The target is the molybdopterin synthase sulfur carrier subunit from Alphaproteobacteria.

Target sequence: MKIFYFSWVREKVGISNEDFSLPQHVTNIEQLAKFLQSKGGGYSDAFADLSVIKAAVNREHVKLDCAISENDEVAFFPPVTGG

Starting antibody Fv, numbered sequentially along each chain: VH: EVQLQESGPSLVKPSQTLSLTCSVTGDSILYKFWSWIRKFPGNKLEYMGYILDEEVQYYHPSLKSRISITRDTSKNQYYLQLNSVTTEDTATYYCARPPLEYWGQGTSVTVSS VL: DIVLTQSPATLSVTPGDSVSLSCRASQSVSTNLHWYQQKSHESPRLLIKYASTLVSGIPSRFSGSGSGTDFTLSINSVETEDFGMYFCQQSSFLGDTFGGGTKLEIK

All structures and binding effects described here are computed predictions that have yet to be confirmed by experiment.

## Trial 1: VH Y31L and VL N32R

VH Tyr31 in CDR-H1 rests against target Lys54, His61 and Val80, hydrogen bonding to the last two. VL Asn32 in CDR-L1 only grazes target Asn71 and Glu73.

The modelled interface improves over the starting design, and this pair becomes the running best. VH Leu31 keeps only target His61, but VL Arg32 hydrogen bonds to the backbone of target Asn71 and forms a salt bridge with Glu73. The charge pair plausibly outweighs the lost tyrosine contacts, though neither substitution is tested alone.

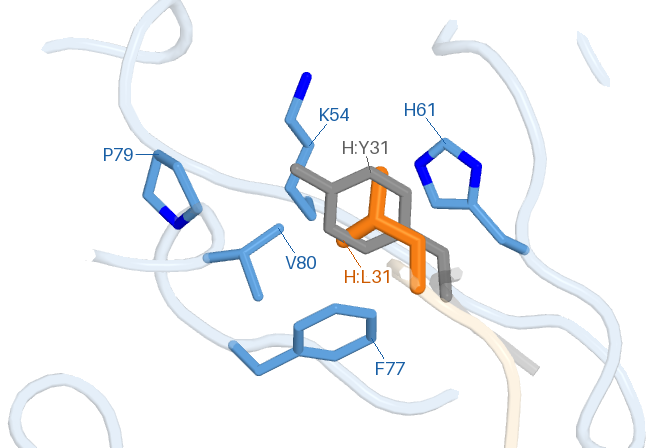
VH Y31L near target Lys54, His61 and Val80, with the old side chain gray, the new one orange and target residues blue. Each close-up shows one of several predicted models, with close polar atoms joined by dashes; the discussion ignores those that don't recur across predictions.

## Trial 2: VH L30H and VL F93L

VH Leu30 in CDR-H1 has no stable contact. VL Phe93 in CDR-L3 lies among target Phe4, Phe6, Ala56, Arg59, Glu73 and Ala75, with a backbone hydrogen bond to Glu73.

Predicted binding is essentially unchanged, so the running best stands. VH His30 reaches target Gly83, while VL Leu93 loses both alanines but keeps the backbone bond. A gain may offset a loss, or both changes may matter little.

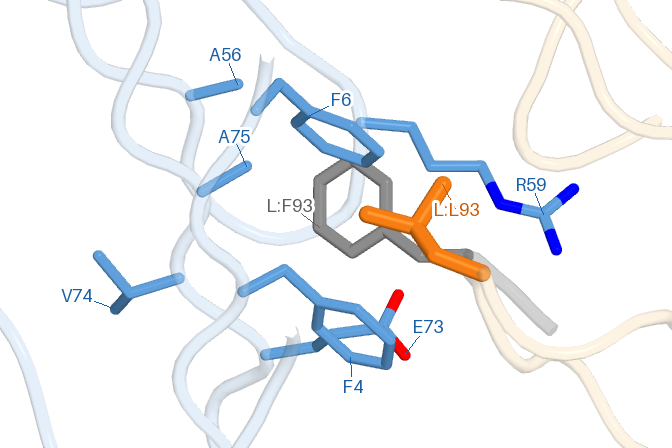
VL F93L among target Phe4, Phe6, Ala56, Arg59, Glu73 and Ala75.

## Trial 3: VH V56W and VL S92N

VH Val56 in CDR-H2 touches target Phe6, and VL Ser92 in CDR-L3 hydrogen bonds to target Glu73.

The pair is predicted to be strongly deleterious and is dropped. The complex cannot be modelled reliably, leaving no new contacts to interpret. Crowding by tryptophan and loss of the serine hydroxyl are both possible causes.

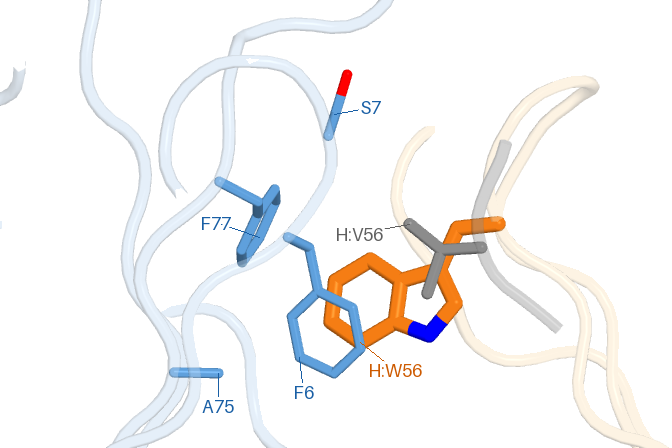
VH V56W with target Phe6, Ser7, Ala75 and Phe77.

## Trial 4: VH P98D

VH Pro98 in CDR-H3 makes only marginal contact with target Arg59.

Predicted binding is improved, and the substitution joins the running best. VH Asp98 forms a salt bridge with target Arg59, which already pairs with VL Asp96, and VH Val56 gains contact with target Phe77. The benefit belongs to this one substitution, probably because arginine's broad, positively charged end can engage a second carboxylate.

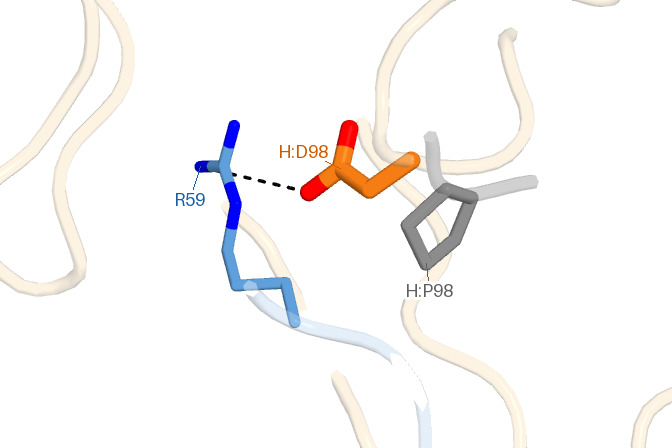
VH P98D beside target Arg59.

## Trial 5: VH L52Y and VL F93N

VH Leu52 in CDR-H2 leans on target Phe77, while VL Phe93 covers the patch around target Phe4 and Phe6.

The modelled interface deteriorates sharply, and neither substitution is kept. VH Tyr52 retains target Phe77 and hydrogen bonds to His61, but the binder shifts. VL Asn93 now meets target Met1 and Lys2, and VL Arg32 trades its salt bridge from target Glu73 to Asp72. A small polar amide is probably a poor match for the hydrophobic patch, although the tyrosine may contribute to the shift.

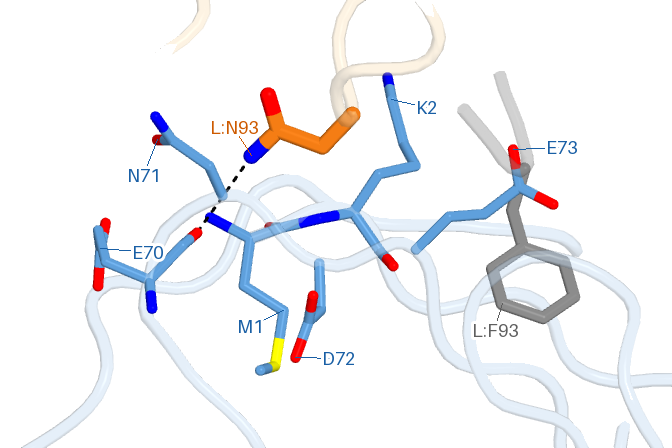
VL F93N near target Met1, Lys2, Asp72 and Glu73, with the old binder overlaid on the new pose.

## Trial 6: VH L31M and VH L52P

VH Leu31 contacts target His61, and VH Leu52 contacts target Phe77.

With these two substitutions predicted binding is reduced, so both leucines stay. VH Met31 still touches target His61, whereas VH Pro52 leaves target Phe77 and only brushes His61. Lost hydrophobic packing is a likely cost, and proline may also constrain the loop.

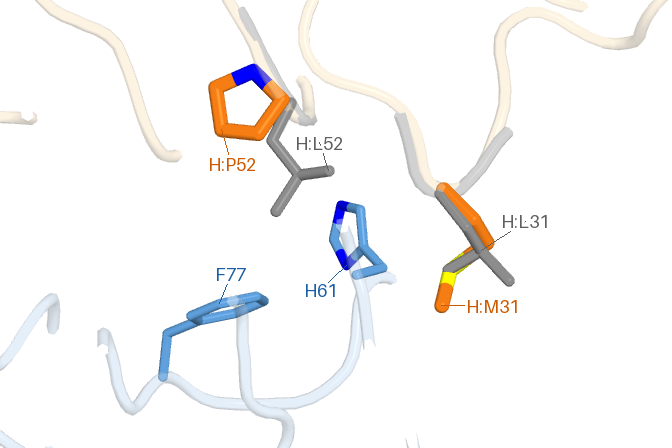
VH L31M and VH L52P with target His61 and Phe77.

## Trial 7: VH Q57I and VL S91R

VH Gln57 in CDR-H2 has no consistent target partner, and VL Ser91 in CDR-L3 scarcely reaches target Arg59 and Glu73.

The combination is predicted to be beneficial, and both substitutions are carried forward. VH Ile57 still lacks a partner and VL Arg91 remains marginal, so the contacts do not explain the gain.

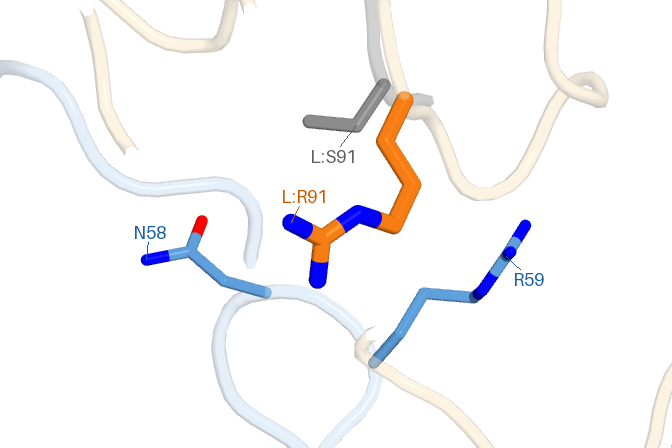
VL S91R near target Asn58 and Arg59.

## Trial 8: VH L31D and VL F93L

VH Leu31 sits against target His61. VL Phe93 now touches target Phe4, Phe6, Ala56, Arg59, Glu73, Val74 and Ala75.

The modelled interface deteriorates, leaving the running best in place. VH Asp31 keeps target His61, but VL Leu93 retains only target Phe4, Arg59 and the backbone bond to Glu73. Leucine seems to fill the patch less fully. Because VL F93L is part of a neutral pair in trial 2, the aspartate or the intervening substitutions may also matter.

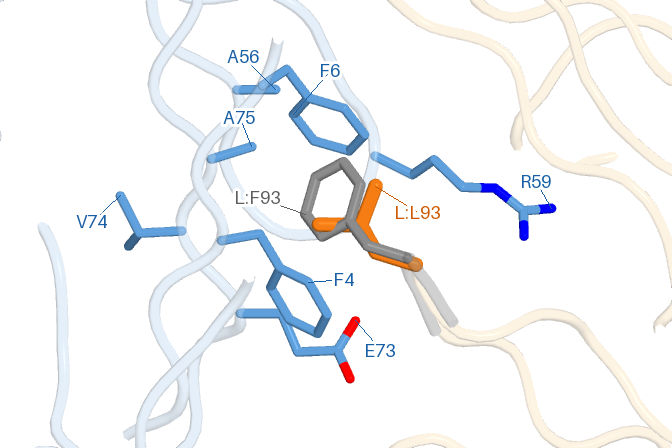
VL F93L with target Phe4, Phe6, Arg59 and Glu73 through Ala75.

## Trial 9: VH E54G and VL F93L

VH Glu54 in CDR-H2 lightly touches target Val80, and VL Phe93 holds the same broad patch.

Predicted binding is greatly reduced, and the pair is discarded. VL Leu93 sheds the same contacts as in trial 8, while VH Gly54 just reaches target Gly83. Glycine may loosen its loop, but the contacts do not account for the larger penalty.

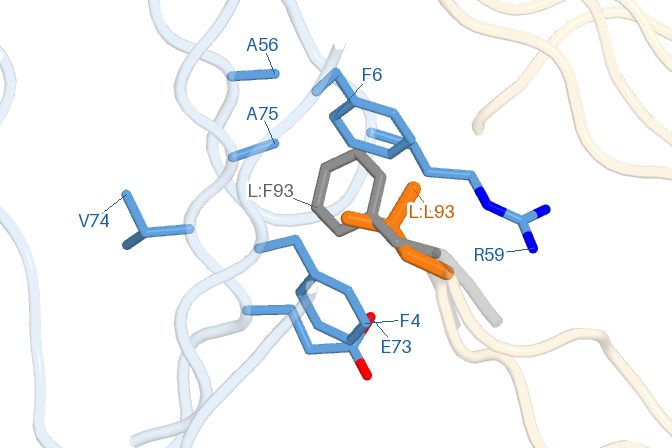
VL F93L beside target Phe4, Phe6, Ala56, Arg59 and Glu73.

## Trial 10: VH L30Y and VH D53S

VH Leu30 makes no lasting contact, and VH Asp53 in CDR-H2 lies against target Val80.

Here the modelled interface improves, and both substitutions enter the running best. VH Tyr30 stretches along the target's tail from Val80 to Gly83, hydrogen bonding to the Val80 backbone. VH Ser53 keeps target Val80, and VH Leu52 now reaches it too. VH Glu55 gains target Pro78, and framework VH Arg71 hydrogen bonds to target Thr81. Engaging the tail probably explains the gain, although removing a charge beside valine could also help.

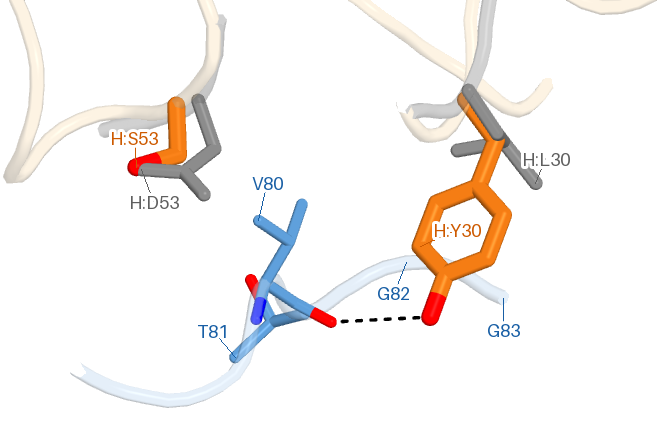
VH L30Y and VH D53S with target Val80, Thr81, Gly82 and Gly83.

## Trial 11: VH Y30F and VL F93H

VH Tyr30 holds the target's tail, and VL Phe93 occupies the patch around target Phe4 and Phe6.

These substitutions are predicted to be highly deleterious together and are not retained. VH Phe30, lacking the hydroxyl, stays on the tail without the hydrogen bond. The binder moves, and VL His93 contacts only target Lys2. As in trial 5, a more polar residue at VL 93 accompanies a shift, suggesting that hydrophobicity there helps seat the binder.

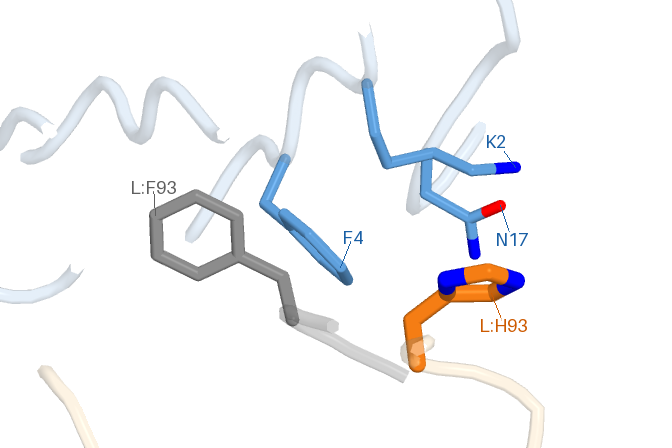
VL F93H near target Lys2, Phe4 and Asn17, with the old binder overlaid on the new pose.

## Trial 12: VH L31V and VL S92V

VH Leu31 now spans target His61 and Val80. VL Ser92 hydrogen bonds to target Glu73 and, through its backbone, to target Arg59.

The modelled interface deteriorates markedly, so the running best stays. VH Val31 reaches only target His61, and VL Val92 loses both bonds. Neighbouring VL Phe93 also loses its bond to target Glu73, hinting that a branched, nonpolar residue at VL 92 disturbs the loop.

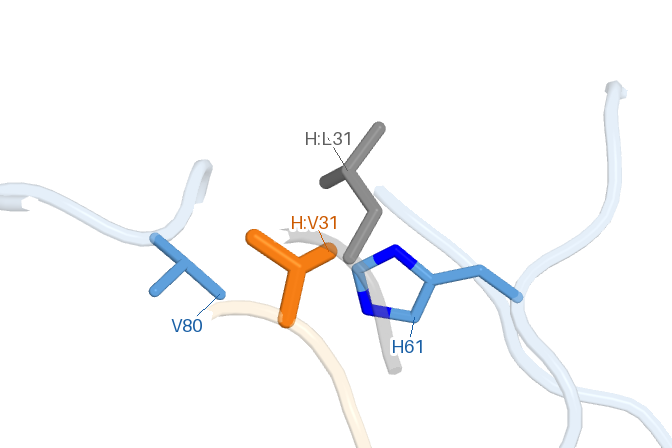
VH L31V with target His61 and Val80.

## Trial 13: VL Y50W and VL D96E

VL Tyr50 in CDR-L2 skims target Asn58, and VL Asp96 in CDR-L3 forms a salt bridge with target Arg59.

Predicted binding is much reduced, and neither substitution is adopted. Yet VL Trp50 packs against target Asn58, and VL Glu96 keeps the salt bridge. VH Arg71 loses its bond to target Thr81, but the contacts otherwise give little explanation. The larger side chains may strain the fit.

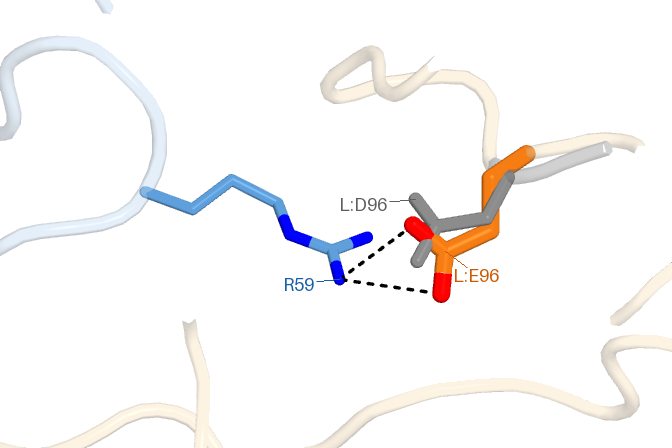
VL D96E beside target Arg59.

## Trial 14: VH L31T and VL S92N

VH Leu31 touches target His61 and Val80, while VL Ser92 bonds to target Arg59 and Glu73.

This pair is predicted to be severely deleterious and is set aside. VH Thr31 loses target Val80, VL Asn92 makes neither hydrogen bond, and VH Arg71 releases target Thr81. Losses in two parts of the interface probably add up.

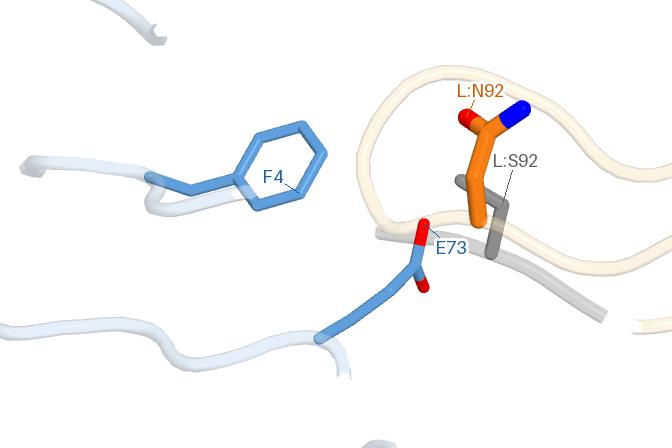
VL S92N near target Phe4 and Glu73.

## Trial 15: VL Y50L and VL S92N

VL Tyr50 has only a glancing contact with target Asn58, and VL Ser92 links target Arg59 and Glu73.

The modelled interface deteriorates, and both substitutions are left out. VL Leu50 has no stable contact, while VL Asn92 keeps the backbone bond to target Arg59 but loses the bond to Glu73. Every replacement of VL Ser92 accompanies a decline, suggesting that its small hydroxyl side chain matters, though it is never changed alone.

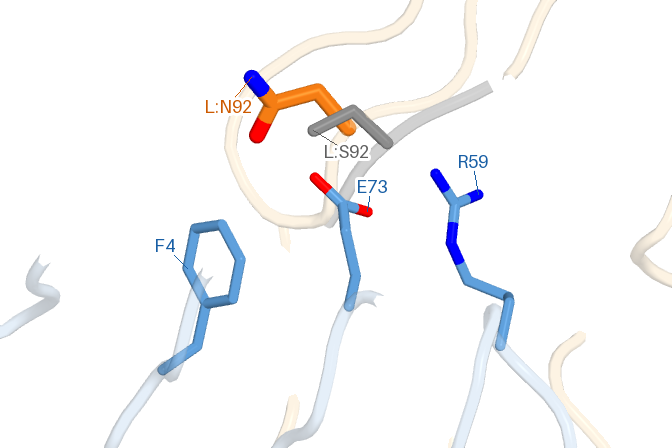
VL S92N with target Phe4, Arg59 and Glu73.

## The final design

The overall best comes from trial 10. It carries VH L30Y, Y31L, D53S, Q57I and P98D, with VL N32R and S91R. Predicted binding is greatly improved over the start, and the interface is modelled with confidence.

Final sequence: VH: EVQLQESGPSLVKPSQTLSLTCSVTGDSIYLKFWSWIRKFPGNKLEYMGYILSEEVIYYHPSLKSRISITRDTSKNQYYLQLNSVTTEDTATYYCARDPLEYWGQGTSVTVSS VL: DIVLTQSPATLSVTPGDSVSLSCRASQSVSTRLHWYQQKSHESPRLLIKYASTLVSGIPSRFSGSGSGTDFTLSINSVETEDFGMYFCQQRSFLGDTFGGGTKLEIK

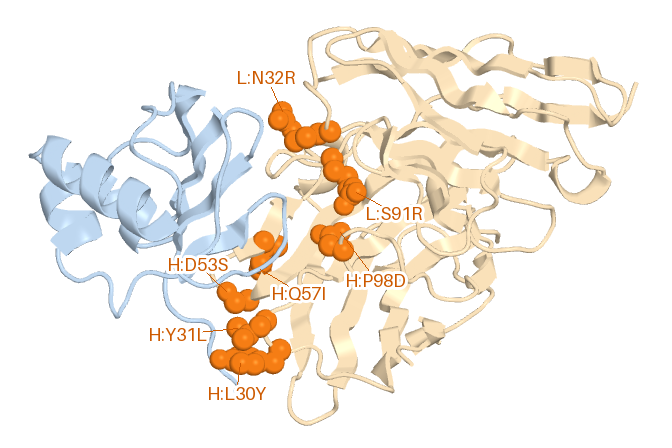
The final complex, with the target pale blue, the binder pale orange and side chains that differ from the start as orange spheres.

## What the predictions favor

The predictions favor a large hydrophobic side chain at VL 93, with phenylalanine giving the fullest coverage of the patch around target Phe4, Phe6 and Ala75. VL Leu94, VH Val56 and VH Leu52 extend this nonpolar packing from target Phe4 to Phe77.

Target Arg59 is best served by aspartates at VH 98 and VL 96, supported by VH Phe33, Tyr47 and Tyr50. Target Glu73 pairs with positively charged VL Arg32 and small, polar VL Ser92. The target's tail suits tyrosine at VH 30, which offers both a ring and a hydroxyl, while VH Leu31 bridges target His61 and Val80.

The predictions disfavor polar residues at VL 93 and replacement of VL Ser92. They also suggest caution with proline at VH 52, glycine at VH 54, tryptophan at VH 56, and larger residues at VL 50 and VL 96. All these warnings come from paired substitutions, so the individual costs remain uncertain.